Q: How does a binder grip a surface that mixes acidic and basic side chains with small hydrophobic ones and several glycines? That is the problem at this site on DnaG, the DNA primase of Nanoarchaeum equitans.

The target sequence is: MAKFAPVQYKYIIKAEFEIDGIVDREDIIGAIFGQTEGLLGMELDLRELQKQGKLGRIEVEYKRVGNKTIGTITIPTSLKAVETSLIAAAIETVDRVGPAKARFRVKEIVDVRSSKREYIRNRAKELFVQLLSKTAPDIEELRRELEEAYYSKQLIEYGEEKLPAGPLVEKSDEIILVEGRADVVNLVKHGILNVLGMNGINIPKSVVELSKRKKVTLFIDGDRGGELVLRNLLAAGADIDYVAVAPPGREVEELTNKEILKALKSKIPLEQYIKNLRISINNDENKEKYKELLSKVFDTKKAIVFDEQFNIIDEKPLEEIDKLPSAYGIAIDKILDNETYAKIKGKYQLILALDSNVNAQERVITLKDIQ

The starting nanobody is: EVQLVESGGGVVQPGGSLRLSCAASGFSFSSYYLYWYRQAAGIERELIASISRGGTTNYVDSVKGRFTISRDNSENTMYLQMNSLRAEDTGLYYCAAKSYLYGWNPQLYEYWGQGTLVTVSS

Predicted structure:
């Protein structure tokens, strides 16, 4: 299957542009895709919507007047009015085409099912464009707020802890367990209704109890933080049956429909997941060097930085960790917490610690990982 | 090593011609917009010509009709043919290559040459 979306479009976005230079058609289209990327999140990414058939081919008509390029674009969409209005507003933020400054202005949104195109300059388009242009400098935050408000009506509260949940969590024989509310909202948005979220570090008693009655798939981020969530659940006595993992470097709350379904389809039994983790560490050619460095720092109250050959470059007391130079890696005589991570974030590619309570961007290896 | 190296500058009489070249090493021109800038003494550097990835050219009015920008992606080289040179064309000529990576973390990449001197005097 190449395309999913229906053939019939619901709306046509028509926008005018003026560009202070001579540019290629491909650059106009590229600027629209490129400068809107990330503004409305992955679900309203124009390139992805086009691949899904929910956004038609962008048609460009233009003429050259002096040193300027002036014209119109036409974008068909099968999306609903709200999403279409958000996309139209995002197009007005495009301010550059190639090397040239540009100005885009949405002229109208035409309702394809209606014979009255004038209706498309309707109140919804104007309200959304005005709102975005005047009040919301952070479009990604605004999009998140709108989605959260829209889909929160479908959530229920589960247990004494009032955990965020999809409406089918109690009726389903299987549940999908996720870390927090944002994850639940994202899964419900994509039609996964048997989902239950957790809050914070402490594992809710209601989750442990439910896990003993139902089949549980833990759906975790593709980083170290997801592994910590699993460890805490097992320590609390939860009965986890399967693990699904977001792509490397991705969080469950930001996944597209395709990524969610692929990850859930590729879930594996817990025992196999744990075995795979042990194999990955044991295959690391540098495992003995990690042990050696952690042994050198253990119970010293110091941090040691090292190069790609694992030669020690510098060492300082933990209180002076922010004064250590950037390097390939750092080993610390401490559990990696948020305060310590804030002082070393971005300075190293590898962090060796006694344990970790942090969802770090860098690779983190702990004493437990090298046993 | 990534480099842009201009060549072809020199001294020429008014009405004469010069052909400037800009050669890239360490990267391919094909994904880049290419530019010639000019800096006269005491003046800020100004864009005088550009050529898109697809070959669309643009010129400032002061050089239009006299200068021709071109690119040869297979030779990783850009050119500026300068005809009917005037005293006010005197200056240091820079090439630049710019690419805008769209996507997850959009980034503008730009590379600059060191410049080649053009002197138009009688």
């Amino acid at each position: 299957m190449a395309k999913f979306a229906p053939v019939q479009y619901k709306y046509i976005i028509k926008a005018e542009f003026e560009i202070d230079g001579i540019v290629d058609r491909e650059d106009i289209i590229g600027a629209i895709f490129g400068q809107t990327e990330g503004l409305l999140g992955m679900e309203l990414d124009l390139r992805e919507l086009q691949k899904q058939g929910k956004l038609g081919r962008i048609e460009v008509e233009y003429k050259r007047v002096g040193n300027k390029t002036i014209g119109t674009i036409t974008i068909p969409t099968s999306l609903k009015a709200v999403e279409t209005s958000l996309i139209a507003a995002a197009i007005e933020t495009v301010d550059r085409v190639g090397p040239a400054k540009a100005r885009f202005r949405v002229k109208e949104i035409v309702d394809v099912r209606s014979s009255k195109r004038e209706y498309i300059r309707n109140r919804a388009k104007e309200l959304f464009v005005q709102l975005l242009s005047k009040t919301a400098p952070d479009i990604e935050e605004l999009r998140r707020e709108l989605e959260e408000a829209y889909y929160s009506k479908q959530l229920i509260e589960y247990g004494e802890e009032k955990l965020p949940a999809g409406p089918l969590v109690e009726k389903s024989d299987e549940i999908i367990l996720v870390e927090g509310r944002a994850d639940v909202v994202n899964l419900v948005k994509h039609g996964i209704l048997n989902v239950l979220g957790m809050n914070g570090i402490n594992i809710p008693k209601s989750v442990v109890e439910l896990s003993k009655r139902k089949k549980v798939t833990l759906f975790i981020d593709g980083d170290r933080g997801g592994e910590l969530v699993l460890r805490n659940l097992l320590a609390a006595g939860a009965d986890i049956d399967y693990v699904a993992v977001a792509p490397p470097g991705r969080e469950v709350e930001e996944l597209t429909n395709k990524e969610i379904l692929k990850a859930l389809k590729s879930k594996i039994p817990l025992e196999q997941y744990i075995k795979n983790l042990r194999i990955s560490i044991n295959n690391d050619e540098n495992k003995e060097k990690y042990k050696e460095l952690l042994s050198k720092v253990f119970d010293t109250k110091k941090a040691i930085v090292f190069d790609e050959q694992f030669n020690i470059i510098d060492e300082k007391p933990l209180e002076e960790i922010d004064k250590l130079p950037s390097a390939y890696g750092i080993a610390i005589d401490k559990i990696l917490d948020n305060e310590t991570y804030a002082k070393i974030k971005g300075k190293y590619q590898l962090i060796l610690a006694l344990d970790s309570n942090v969802n770090a961007q860098e690779r983190v290896i702990t004493l437990k990982d090298i046993q | 090593e990534v480099q842009l190296v201009e060549s072809g500058g020199g001294v020429v009489q008014p009405g004469g011609s010069l052909r400037l070249s800009c050669a890239a090493s360490g990267f391919s021109f094909s994904s880049y917009y290419l530019y010639w800038y000019r800096q006269a003494a005491g003046i800020e550097r100004e864009l005088i010509a550009s050529i898109s990835r697809g070959g669309t050219t643009n010129y400032v009015d002061s050089v239009k009709g006299r200068f021709t920008i071109s690119r040869d992606n297979s030779e990783n080289t850009m050119y500026l043919q300068m005809n009917s040179l005037r005293a006010e064309d005197t200056g240091l000529y820079y090439c630049a290559a710019k690419s805008y990576l769209y996507g997850w973390n959009p980034q503008l990449y730009e590379y600059w040459g060191q410049g080649t001197l053009v002197t138009v005097s009688s």

A: It has to fit the shape while giving partners to any polar groups it buries. Every structure and outcome here is predicted, with no binding measured. Numbering runs sequentially along each chain, without an antibody scheme.

Q: The first design changes W to F at position 104 and N to E at position 105, in CDR3. What do the old residues touch, and what happens?

A: No contacts can be assigned, because the starting nanobody has no reliable placement. The edited design fares just as poorly in the prediction and is also unplaced. The start remains the current lead.

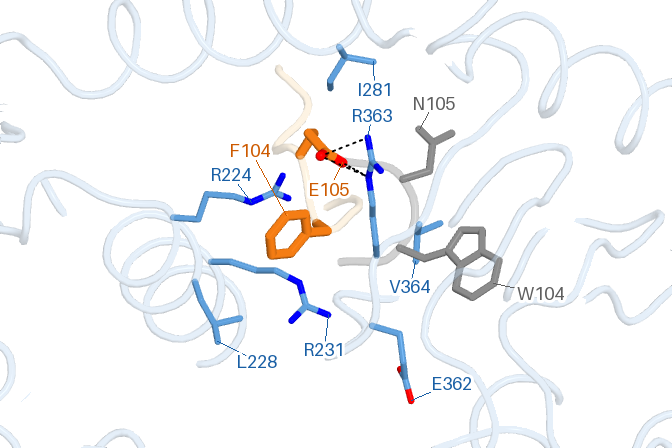
W to F at position 104 and N to E at position 105, with old side chains gray, new ones orange, and target residues including R224, L228 and R231 blue. Only one of the repeated predictions is pictured each time, with dashes for its possible hydrogen bonds; the description keeps to bonds found in a majority of the models.

Q: What about T to E at position 56, in CDR2, with W to F at position 104?

A: Neither old residue has a known partner, and the prediction is equally poor. The binder still finds no definite position, so neither edit is kept.

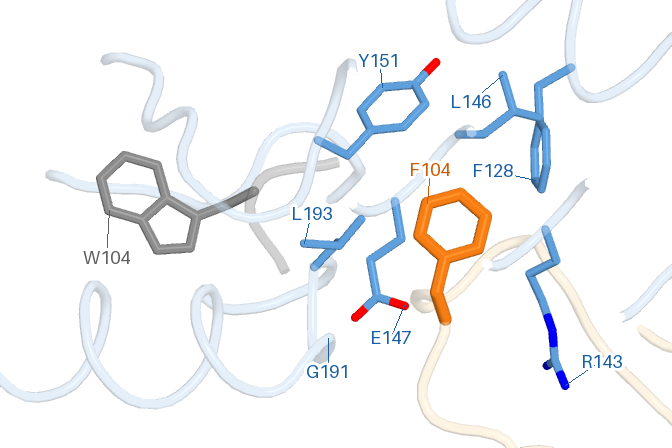
W to F at position 104, with target residues including F128, L146 and Y151.

Q: And those same two edits plus S to Q at position 50, in CDR2?

A: From the same unplaced start, predicted affinity increases greatly, making this the current lead. Q50 rests against target I22. E56 forms a salt bridge with target R64, though it also lies near the like charge of D24. F104 only grazes target G38.

Only Q50 separates this design from the previous one, so it makes the difference in this background, perhaps by reaching I22 with its longer side chain. Whether the other edits are needed is unclear.

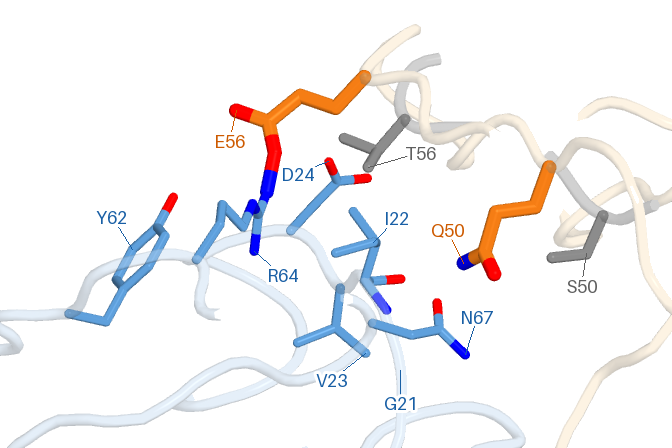
T to E at position 56 and S to Q at position 50, with target residues including I22, D24 and R64.

Q: What follows from Q to S at position 50 and G to K at position 54?

A: Q50 leans on target I22, and the G54 backbone hydrogen-bonds to target D24. The modelled interaction gets far weaker, no dependable pose remains, and the edits are dropped. Losing Q50 could explain this, though lysine might also crowd the CDR2 turn.

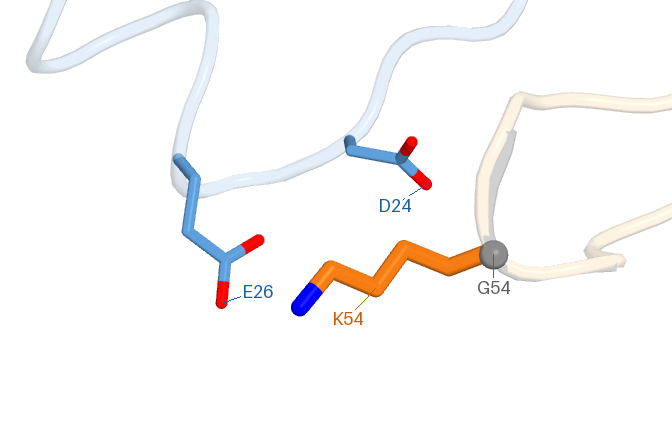
G to K at position 54, with target D24 and E26.

Q: Take Q to A at position 50, L to T at position 101 and F to K at position 104.

A: Beforehand, Q50 contacts target I22, L101 has no consistent partner, and F104 brushes target G38. This design comes out ahead in the prediction and becomes the current lead. A50 still meets I22, so glutamine is not essential here, and binder N58 now lies against target R64. Neither T101 nor K104 holds a contact. CDR2 may sit more snugly, but no single edit can take the credit.

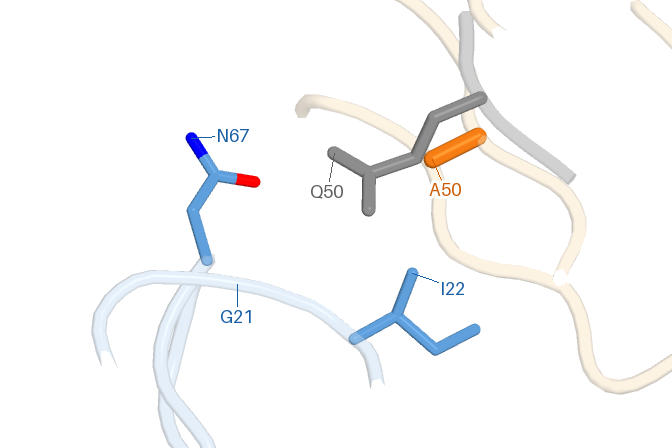
Q to A at position 50, with target G21, I22 and N67.

Q: How about Y to N at position 32, in CDR1, and A to S at position 50?

A: Y32 has no lasting contact, while A50 sits against target I22. Predicted affinity is about the same, and the current lead stays. N32 also lacks a partner, S50 only skims target I22 and N67, and binder N58 loses its packing with target R64. Those changes appear to cost little.

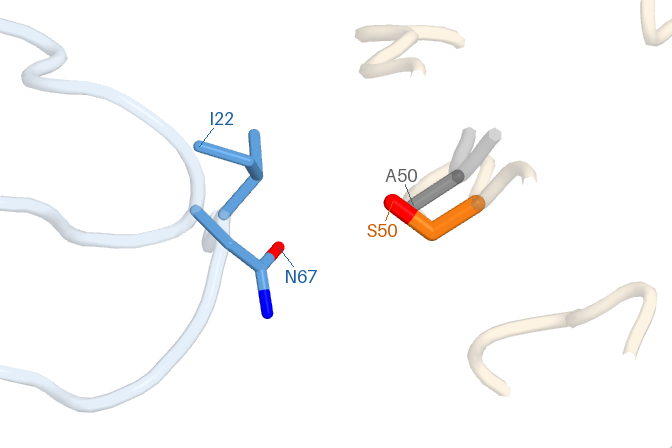
A to S at position 50, with target I22 and N67.

Q: Suppose A to S at position 50 comes with G to S at position 54.

A: A50 touches target I22, and G54 bonds to target D24 through its backbone. The design finishes roughly level in the prediction and is not kept. S54 retains the backbone bond and adds one from its hydroxyl to D24, while S50 hardly reaches I22 and binder N58 again stops packing against target R64. Gain and loss may cancel, or both may be small.

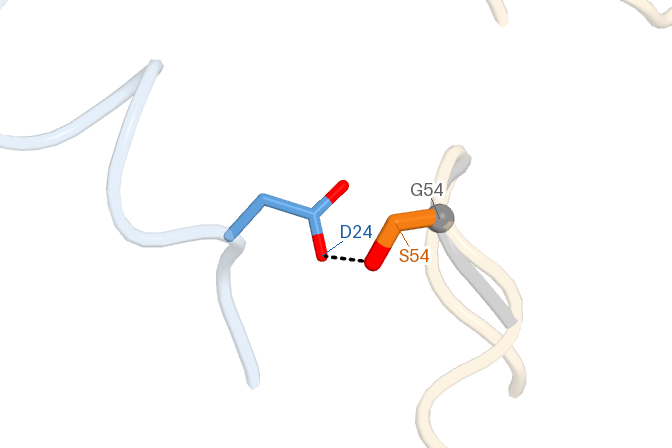
G to S at position 54, with target D24.

Q: And A to S at position 50 with E to Y at position 56?

A: A50 contacts target I22, and E56 pairs with target R64. The modelled interaction holds about steady, so the current lead stands. Y56 lies against I22 and R64, suggesting that ring packing can stand in for the salt bridge. S50 grazes target I22 and N67, and binder N58 loses its packing with R64.

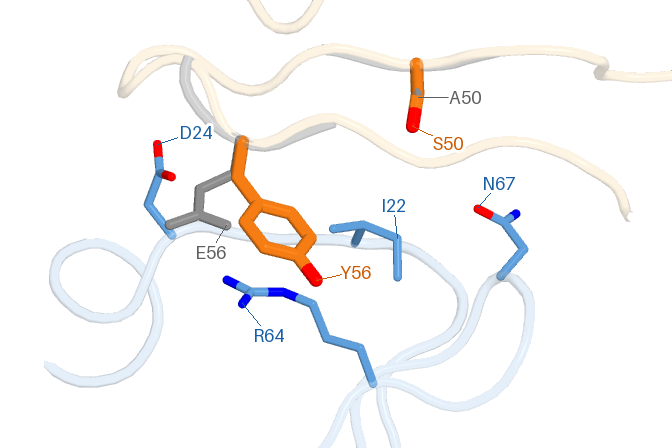
E to Y at position 56 and A to S at position 50, with target I22, D24, R64 and N67.

Q: What of A to S at position 50 with G to D at position 103?

A: A50 rests on target I22, and G103 just brushes target G34. Predicted affinity hardly moves, and neither edit is carried forward. D103 finds no regular partner, S50 only skims I22, and binder N58 gives up its packing with target R64. Position 103 seems to contribute little directly.

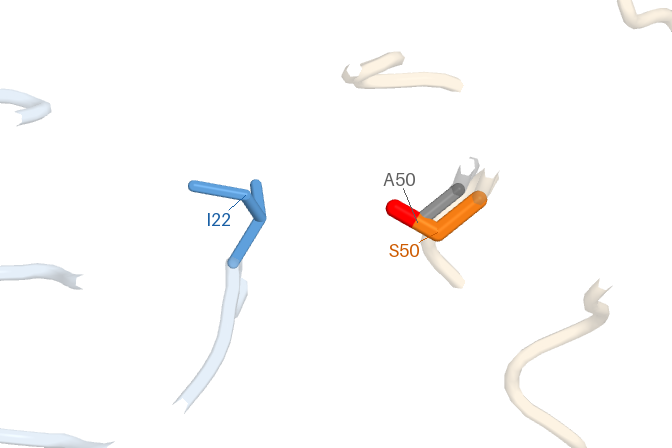
A to S at position 50, with target I22.

Q: Consider G to N at position 54, E to Q at position 56, K to F at position 98, Y to W at position 100 and L to I at position 108.

A: G54 bonds to target D24, and E56 pairs with target R64. In CDR3, K98 and L108 press on target P99, and Y100 on target R96 and G98. The design comes out far behind in the prediction, with no credible placement, and is set aside. Bulkier or differently branched side chains may spoil the CDR3 fit, but the cause cannot be pinned on one edit.

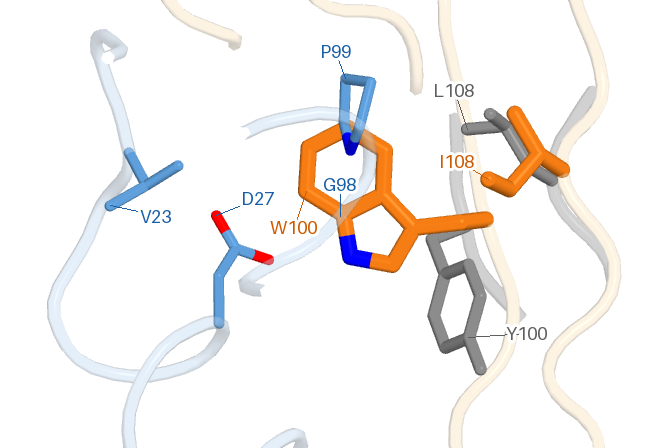
Y to W at position 100 and L to I at position 108, with target V23, D27, G98 and P99.

Q: Now consider S to T at position 28, A to Y at position 50, S to T at position 52, G to S at position 54 and N to Y at position 58.

A: S28 has no stable contact, A50 touches target I22, and S52 and G54 hydrogen-bond to target D24. N58 lies against target I22 and R64 and bonds to target N67 and the G66 backbone. The modelled interaction gets stronger, and this becomes the current lead.

Y50 covers I22 and N67, hydrogen-bonding to the I22 backbone and to N67. Y58 packs against I22, G66 and N67, without the old hydrogen bonds. T52 keeps the D24 bond and adds packing with I22 and D24, S54 adds a hydroxyl bond to D24, and T28 stays free. Fuller burial of I22 plausibly helps, though the credit belongs to the group.

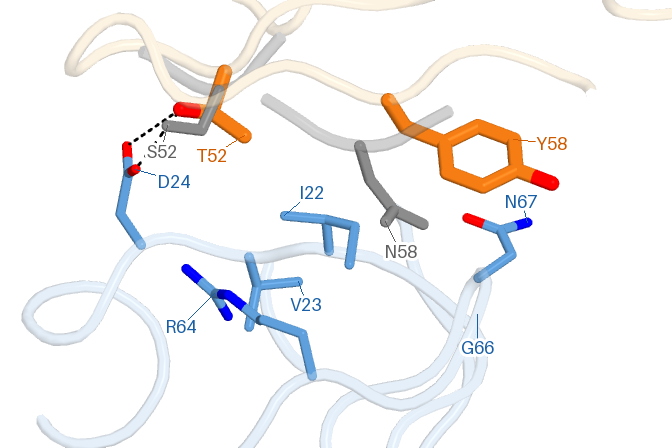
N to Y at position 58 and S to T at position 52, with target residues including I22, D24, G66 and N67.

Q: What happens with L to M at position 34, T to R at position 101 and L to E at position 108?

A: Of these, only L108 has a steady contact, with target P99. Predicted affinity is essentially unchanged, and the current lead stays. E108 forms a salt bridge with target R96, while M34 and R101 remain unengaged. Binder Y50 trades target N67 for P99, binder Y58 loses target G66, and binder E56 and Y59 gain contacts with target I22 and N67 respectively. These exchanges may balance.

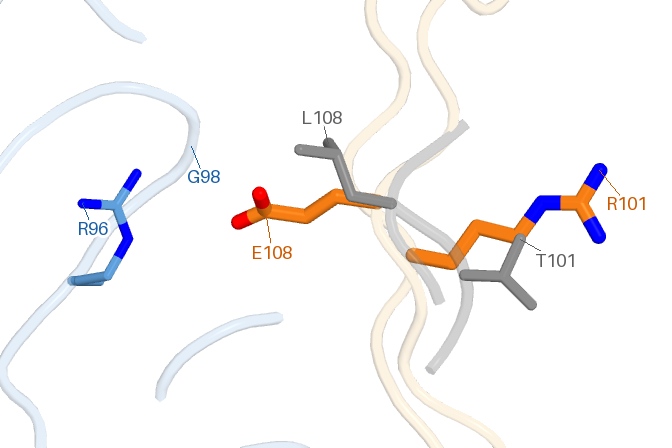
L to E at position 108 and T to R at position 101, with target R96 and G98.

Q: And E to Q at position 56 with L to E at position 108?

A: E56 pairs with target R64, and L108 rests on target P99. The prediction is about even, so neither edit is kept. Q56 meets target I22 and hydrogen-bonds to target D24 and the V23 backbone, perhaps making up for its lost salt bridge. E108 pairs with target R96. Elsewhere, binder Y35 and Y50 gain target P99 and the binder T57 backbone bonds to R64, while binder Y33 loses target V23 and Y50 loses target N67.

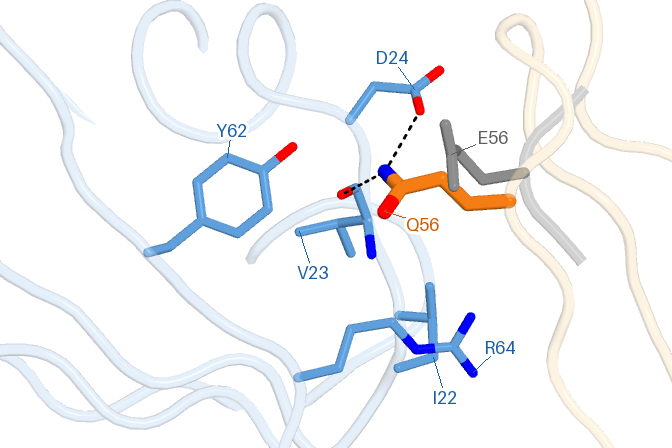
E to Q at position 56, with target residues including I22, V23, D24 and R64.

Q: What does L to E at position 108 do alone?

A: L108 starts against target P99. The modelled interaction is about as strong as before, leaving the current lead in place. E108 again bridges to target R96, while binder Y50 loses target N67 and binder Y58 loses target G66. Binder T28 reaches target L168, and binder E1 makes a backbone bond to target D173 despite their like charges. The salt bridge probably only repays the lost packing and the cost of shedding water.

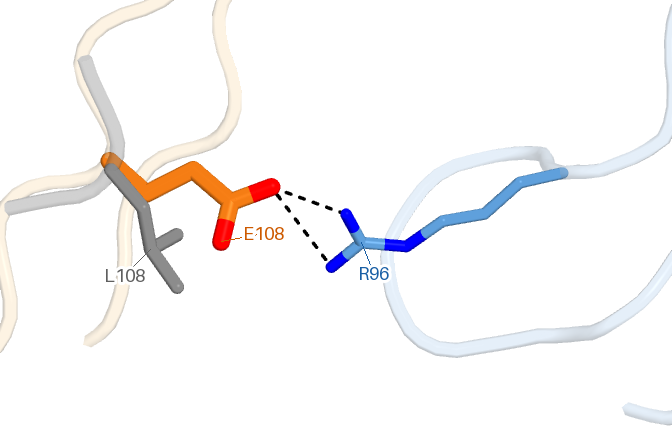
L to E at position 108, with target R96.

Q: Which design is best overall?

A: The current lead, which comes out far ahead of the start in the prediction and has a confidently modelled interface. It carries T28, Y50, T52, S54, E56, Y58, T101 and K104.

Its sequence is: EVQLVESGGGVVQPGGSLRLSCAASGFTFSSYYLYWYRQAAGIERELIAYITRSGETYYVDSVKGRFTISRDNSENTMYLQMNSLRAEDTGLYYCAAKSYTYGKNPQLYEYWGQGTLVTVSS

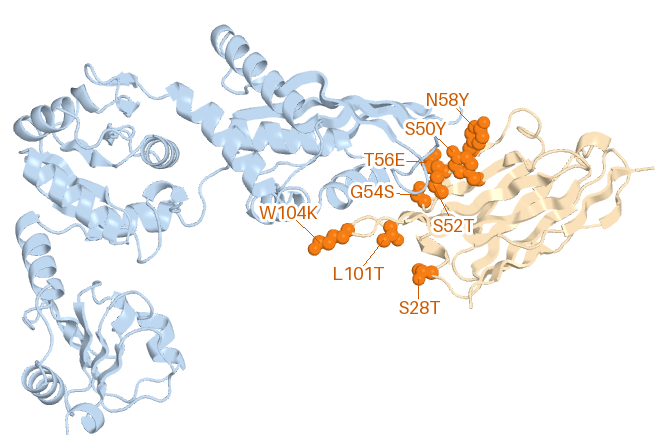
The whole final complex, with the target pale blue, the binder pale orange, and side chains that differ from the start as orange spheres.

Q: So what does this target want from a binder?

A: The predictions favor a CDR2 that surrounds target I22 and supplies hydrogen bonds to target D24: tyrosines at 50 and 58, with small hydroxyl side chains at 52 and 54. Binder R53 and Y33 engage target D27 by a salt bridge and a hydrogen bond. In CDR3, K98 and Y100 cover target R96, G98 and P99, while binder Y102 lies along target A31, G34 and Q35, though none is tested alone.

Position 56 accepts glutamate, glutamine or tyrosine, and 108 accepts leucine or glutamate, so a new salt bridge need not raise predicted affinity. The predictions argue against reshaping several CDR3 contacts at once and against lysine or asparagine at 54, although each warning comes from combined edits.